# Nanobody substitutions against a DUF2203 domain-containing protein

Target, a DUF2203 domain-containing protein from unclassified Acidobacteriota: MGSTQGFARLFTVEEANALIPGLRPVVEELLGTFREIRAEIEEAAGQAKLPLGSPELGKHLEERAVAPRLFDKVKRLIERIHSNGCLVNGPEAGLIDFPCLFNNEIVFLCWKYGEPGIGYWHRIPDGFAGRQPLLDLSSPEEGARVH

Starting nanobody (VHH): QVQLVESGGGLVQPGGSLRLSCAASGFLFILYAMNWVRQPPGKGLEWVSGIDDDGTTTTYADSVEGRFTIIRDNDKKMVYLQMTSLKTEDTAVYYCAKDPWLLSPPGGNPGLLDSEGQGTQVTVSS

This is the structural model for those sequences.
């Protein structure tokens, strides 16, 4: 269930911030696992003497024993993040979206690994690149609405 | 850069069948749910079907359930839509779309989906 109205949970800024200390190590491990996957791709490319991104490299990578374990680890880490009701945004792994009701619209509170807490939000079509600050948290009309 | 190339559309009579294909590249295909969306003439995008990363979970819009089957081939980075019992209201441009969140369940909102293909036309007419 991941449709527009199928979000398991809507967050306030306070609720999202409360999860971040527990999420931080999981996201750190996820980022580390992606670094391992990248290293495996580079190693496979070197051994096969193929350019990164070539279709033939994908076949070689799938045949390597460590790759299934790394993808399986990614899946488990993402499932742990999802169990809280938040979502992992690709292709910028390490970005977590928290569904939030804001001015009668569902938007996403946005946290990137390394940030101290929730400081931004975005609409669905805007993504990470279009995120906006939560500058006036004293306003009852913005960014703090509870579902 | 994400590339999704749709094919397999055509003109077909009501009750007929078609199989659409989508070739994907430029992203880690096996980490994403994939979807078909369609745009009927003069109307907005409508979600049709979705399939999770390993193909074990499929979902369908009520209007196509029982008639359409979504399939993926992770080795070839392909998504298919097998359409049967086609109706005139199935006439649309069909697009393949990637879910934006990693390992999310297949979506039900076309505004959430990353679509970059030109689509493939399906026309059902007697």
């Amino acid at each position: 269930m991941g449709s527009t109205q199928g979000f398991a949970r809507l967050f306030t800024v306070e609720e999202a911030n409360a999860l971040i200390p527990g999420l931080r190590p999981v996201v750190e491990e996820l980022l580390g696992t992606f670094r391992e996957i990248r290293a495996e791709i580079e190693e496979a490319a070197g051994q096969a003497k193929l350019p990164l991104g070539s279709p033939e490299l994908g076949k070689h990578l799938e045949e390597r024993a460590v790759a299934p374990r790394l993808f399986d680890k990614v899946k488990r880490l993402i499932e742990r993040i999802h169990s809280n009701g938040c979502l992992v945004n690709g292709p910028e792994a390490g970005l977590i979206d928290f569904p939030c009701l804001f001015n009668n619209e569902i938007v996403f509170l946005c946290w990137k690994y390394g940030e101290p807490g929730i400081g931004y939000w975005h609409r669905i079509p805007d993504g990470f690149a279009g995120r906006q600050p939560l500058l006036d948290l004293s306003s009852p009309e913005e960014g703090a609405r509870v579902h | 850069q994400v590339q999704l190339v749709e094919s397999g559309g055509g003109l077909v009579q009501p009750g007929g069948s078609l199989r659409l294909s989508c070739a994907a590249s430029g992203f880690l295909f096996i980490l994403y749910a994939m979807n078909w969306v369609r745009q009927p003439p003069g109307k907005g995008l409508e979600w049709v079907s979705g399939i999770d990363d390993d193909g074990t979970t499929t979902t369908y819009a009520d209007s196509v359930e029982g008639r359409f089957t979504i399939i993926r081939d992770n080795d070839k980075k392909m998504v298919y839509l097998q359409m049967t019992s086609l109706k005139t209201e199935d006439t649309a441009v069909y697009y393949c779309a990637k879910d934006p969140w990693l390992l999310s369940p297949p979506g039900g909102n076309p505004g959430l989906l990353d679509s970059e293909g030109q689509g493939t036309q399906v026309t059902v007419s007697s």

The site combined a helical face of the target, including F34, F71, K75 and I78, with a strand at L87 to N89 and nearby loops. The binder's CDR1 lay against the phenylalanines, its CDR2 residue D53 formed a salt bridge with target K75, and its CDR3 made backbone hydrogen bonds with target V88 and G90.

All structures and binding effects here were inferred by computation, not observed. Numbering is sequential along each chain and follows no antibody scheme. Each trial was made on the parent sequence, meaning the best design up to that point.

## Trial 1: L112Q

Binder L112, in CDR3, rested against target I124. The L112Q variant's predicted affinity was lower than that of the parent sequence. No reliable pose emerged, but a polar amide plausibly suited this hydrophobic contact less well than leucine.

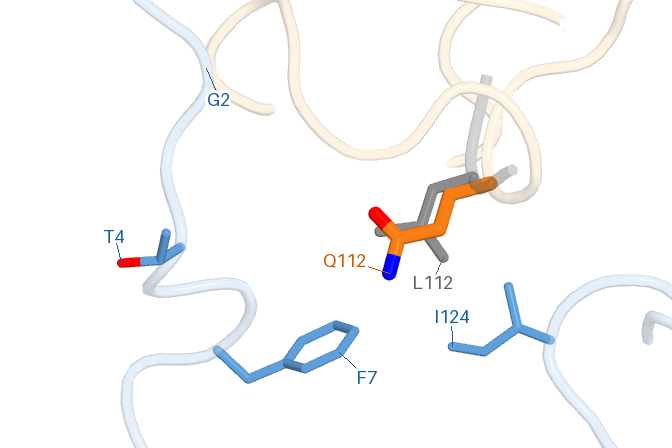
L112Q, with the old side chain in gray, the new one in orange, and target G2, T4, F7 and I124 in blue. The close-ups each come from a single predicted structure, whose polar contacts are dashed; the description keeps to bonds found in a majority of the models.

## Trial 2: L103G

Binder L103 lay against target K75 and I78. For L103G, the computed affinity declined. The variant could not be placed with confidence, though removing the side chain presumably gave up that packing and loosened the loop.

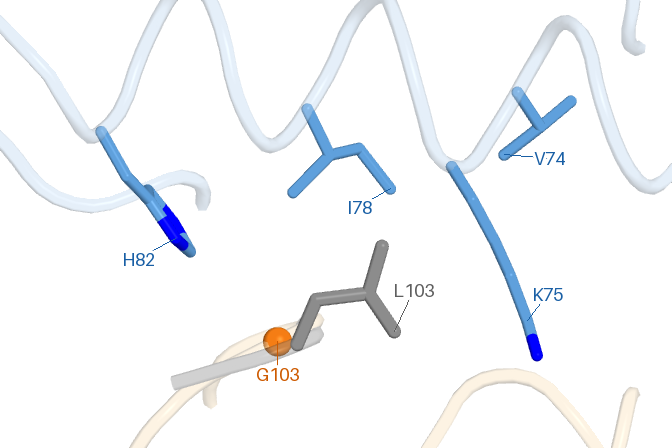
L103G with target V74, K75, I78 and H82.

## Trial 3: L103V

Valine replaced the same leucine beside target K75 and I78. The predicted verdict was a severely impaired binder. The pose was again uncertain. Since glycine cost less, lost reach alone seemed an insufficient explanation, and valine's branching next to the backbone may also have distorted the loop.

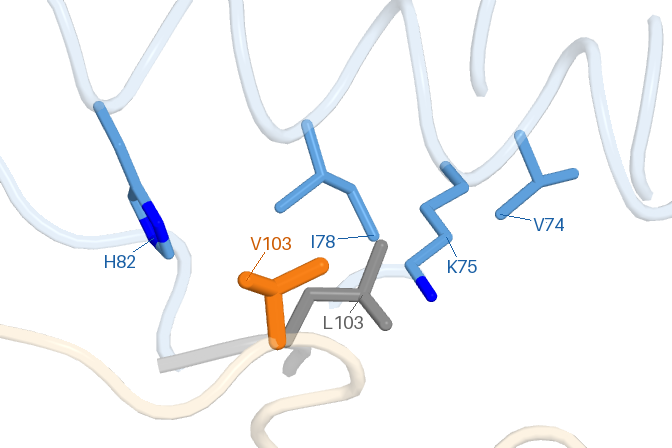
L103V with target V74, K75, I78 and H82.

## Trial 4: G107R

Binder G107 had no consistent contact with the target. After G107R, the binder showed a predicted gain in affinity over the parent sequence. The arginine hydrogen-bonded to the backbone of target G6 and leaned on F7, so its length probably brought the target's N-terminal loop within reach. G107R was carried forward.

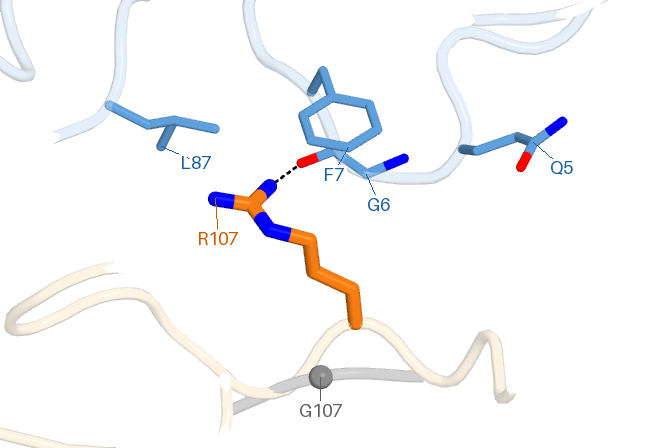
G107R with target Q5, G6, F7 and L87.

## Trial 5: W101H

Binder W101 contacted target F7, L87, V88, N89 and F108 and hydrogen-bonded to D97. The W101H variant's modelled affinity was far higher than that of the parent sequence. Histidine kept all these interactions except the one with F7, and binder L112 now reached target F108. The smaller ring may have relieved crowding while still satisfying the carboxylate. W101H joined G107R in the parent sequence.

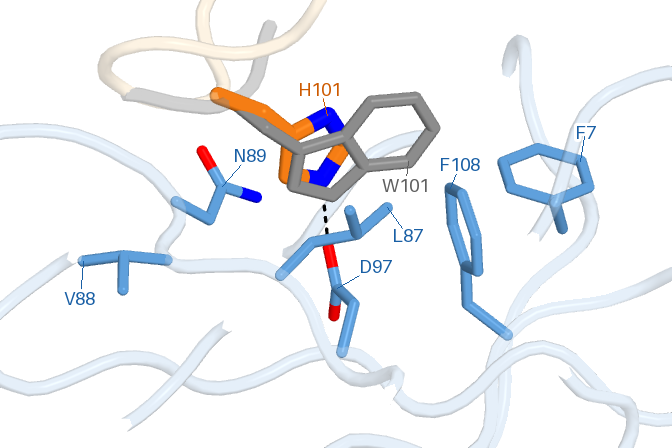
W101H with target F7, L87, V88, N89, D97 and F108.

## Trial 6: L28D

Binder L28, in CDR1, sat against target F34 and F71. For L28D, the predicted affinity fell steeply. The binder adopted a different pose, with the aspartate against target G53. Burying a charge beside the phenylalanines was probably too costly for the original arrangement to hold.

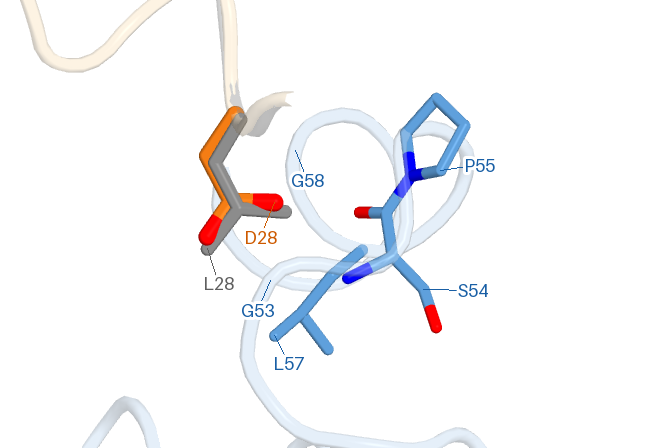
L28D, with the old binder overlaid on the new pose, near target G53, S54, P55, L57 and G58.

## Trial 7: Y32L

Binder Y32 only grazed target G90 and P91. The computed verdict on Y32L was a roughly equivalent binder. Leucine made no steady contact, while binder F27 picked up target F34, I37 and I41 and binder L28 lost target F71. These shifts may have offset each other. The parent sequence kept Y32.

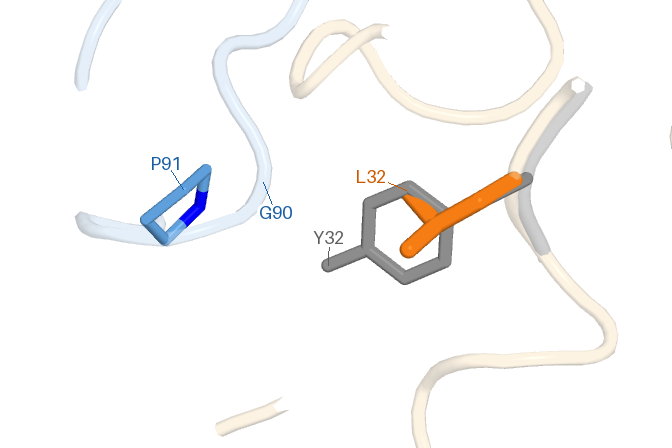
Y32L with target G90 and P91.

## Trial 8: R107Y

Binder R107 engaged the backbone of target G6 and packed against F7. After R107Y, the binder showed a loss in predicted affinity. Tyrosine merely brushed G6, suggesting that this position benefited from arginine's flexible reach and hydrogen-bond donors more than from bulk.

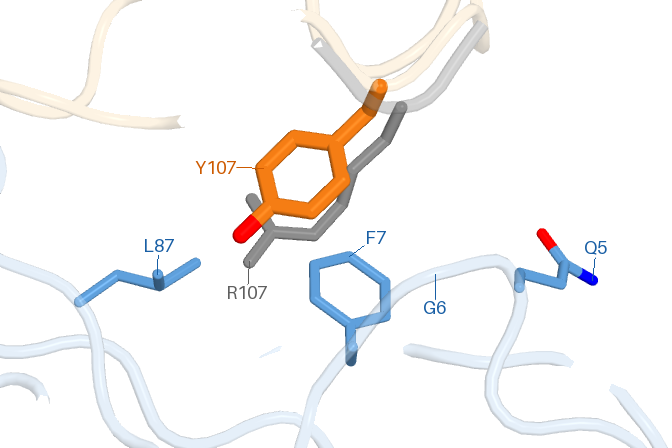
R107Y with target Q5, G6, F7 and L87.

## Trial 9: P100D

Binder P100 shared a backbone hydrogen bond with target G90. The P100D variant's computed affinity was lower than that of the parent sequence. The bond persisted, so the contacts did not explain the result. Proline's rigidity may have helped hold the loop in shape.

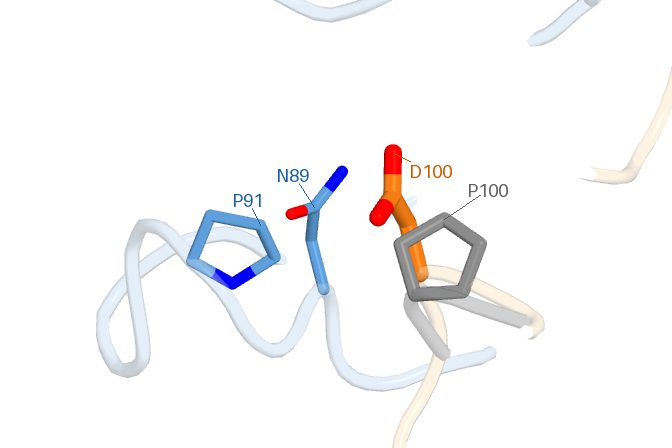
P100D with target N89 and P91.

## Trial 10: Y32I

Isoleucine replaced binder Y32, which lightly touched target G90 and P91. For this variant, the modelled affinity declined. I32 skimmed G90, and contacts disappeared elsewhere: binder H101 with target N89, binder L112 with target F108, and the hydrogen bond from binder R107 to target G6. Because leucine was tolerated, isoleucine's β-branched shape may have disturbed the neighbouring CDR3.

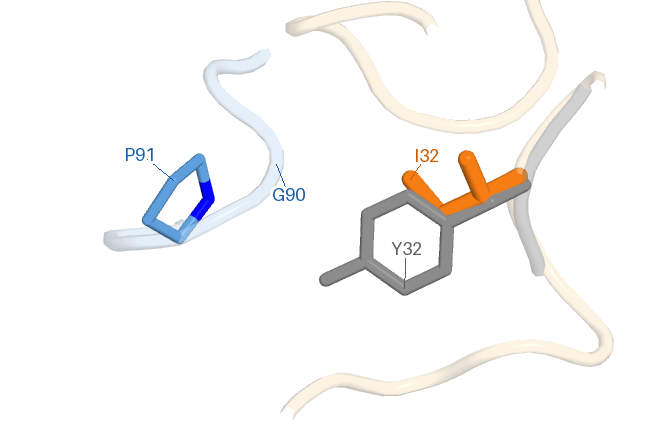
Y32I with target G90 and P91.

## Trial 11: L102Y

Binder L102 nestled among target F34, I78, V88, G90 and P91, with its backbone hydrogen-bonded to H82 and V88. The predicted verdict on L102Y was an impaired binder. Tyrosine kept the hydrogen bonds but lost P91, while binder N109 gained a hydrogen bond to target Q5. The larger, flat ring probably fitted the pocket less well.

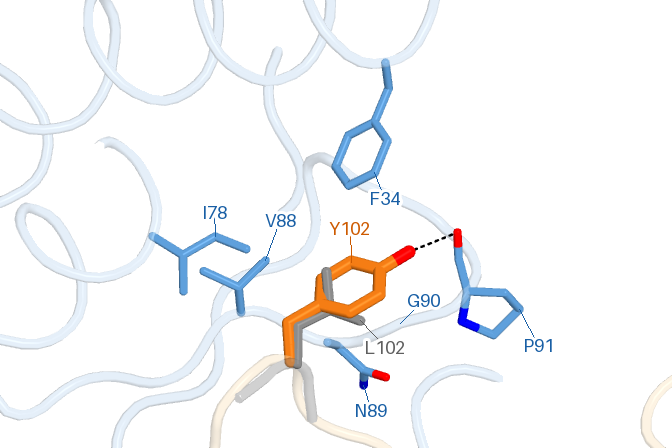
L102Y with target F34, I78, V88, N89, G90 and P91.

## Trial 12: L28Y

Tyrosine replaced binder L28 next to target F34 and F71. After L28Y, the binder showed a gain in computed affinity. Tyrosine retained those contacts and added target I37 and P91. Unlike aspartate, its aromatic ring seemed to suit this broad hydrophobic patch and cover more of it. L28Y was carried forward with W101H/G107R.

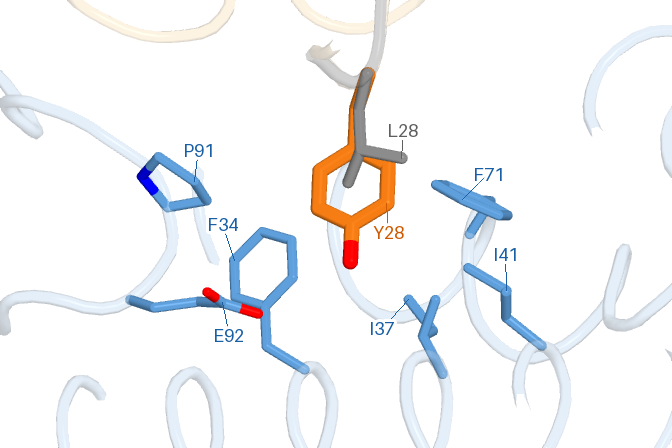
L28Y with target F34, I37, I41, F71, P91 and E92.

## Trial 13: L102I

Isoleucine replaced binder L102 in the pocket lined by target F34, I78 and V88. The variant's expected affinity was lower than that of the parent sequence. It lost contact with target G90 and the hydrogen bond to H82. Binder L31 also let go of target K75, although binder Y28 gained target I41. With side-chain volume unchanged, the position of the branch was the likely cause.

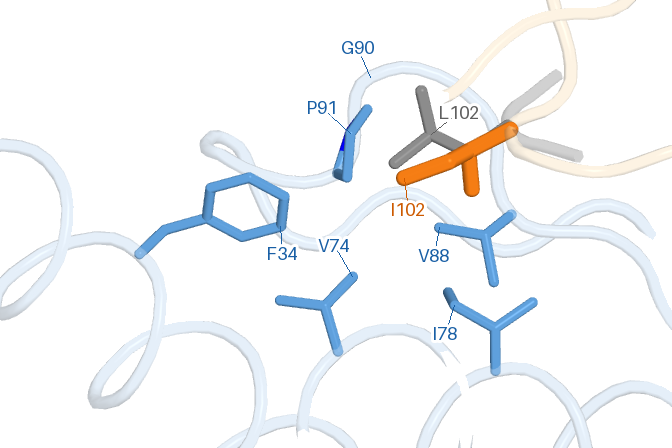
L102I with target F34, V74, I78, V88, G90 and P91.

## Trial 14: L31Y

Binder L31 was tucked against target F34, F71, V74 and K75. For L31Y, the predicted affinity dropped sharply. Tyrosine lost F71 but kept the rest, a small change for so large an effect. The space against the helices may have been too tight for the ring.

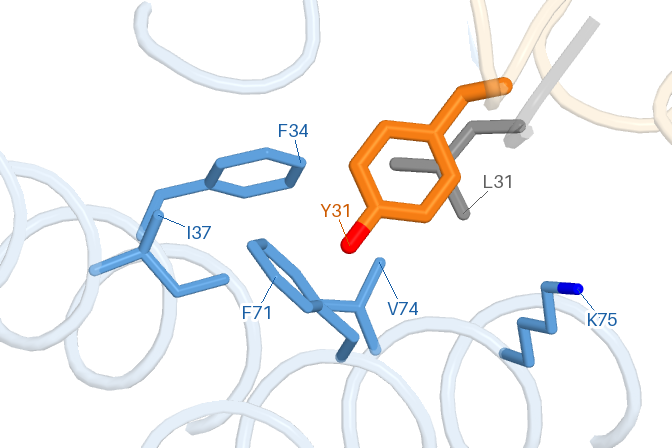
L31Y with target F34, I37, F71, V74 and K75.

## Trial 15: L102V

Valine replaced binder L102, which spanned the gap from target F34 and I78 to V88, G90 and P91. The modelled verdict was a greatly impaired binder. Valine kept only the packing with I78 and P91 and the backbone bond to V88. Binder P100 lost its bond to target G90, binder H101 lost its packing against target D97, and binder Y28 traded target P91 for E92. A shorter, β-branched side chain probably underfilled the pocket and unsettled its neighbours.

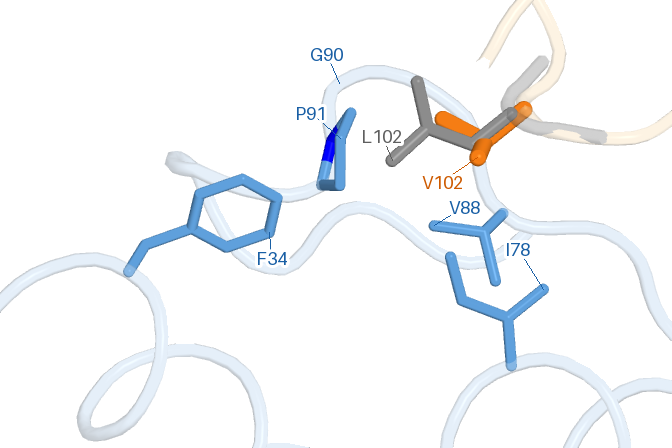
L102V with target F34, I78, V88, G90 and P91.

## Final design: L28Y/W101H/G107R

The best design overall: QVQLVESGGGLVQPGGSLRLSCAASGFYFILYAMNWVRQPPGKGLEWVSGIDDDGTTTTYADSVEGRFTIIRDNDKKMVYLQMTSLKTEDTAVYYCAKDPHLLSPPRGNPGLLDSEGQGTQVTVSS

It was predicted to bind far better than the start, with a confidently modelled interface. In this complex, binder R107 touched target F7 without the earlier hydrogen bond to G6, and binder L112 contacted target F7, F108 and I124.

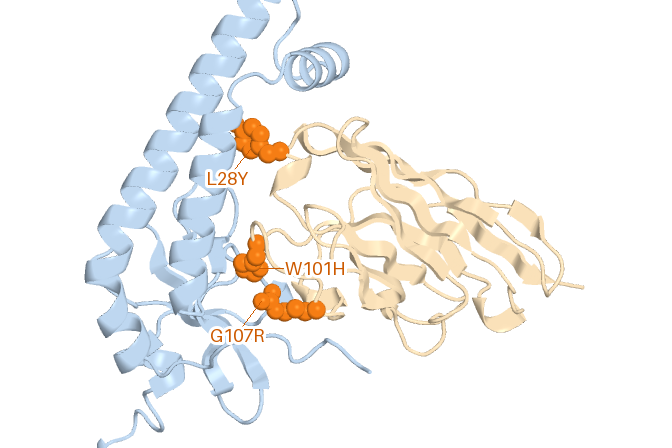
The whole final complex, with the target in pale blue, the binder in pale orange, and the L28Y/W101H/G107R side chains as orange spheres.

## What this target wants from a binder

The predictions favored a CDR3 anchored along the target strand. That meant proline at binder position 100, a compact histidine at 101 to hydrogen-bond with target D97, and leucines at 102 and 103 against target I78. At the edge of the site, they favored a long hydrogen-bond donor, arginine, at binder position 107 and a hydrophobic leucine at 112.

Against target F34 and F71, they preferred tyrosine at binder position 28 but leucine at 31. Binder I30 and the D53 salt bridge persisted, though neither was varied.

The predictions disfavored negative charge at binder positions 28 and 100, β-branching at 32, 102 and 103, tyrosine at 31, 102 and 107, glycine at 103, and a polar amide at 112.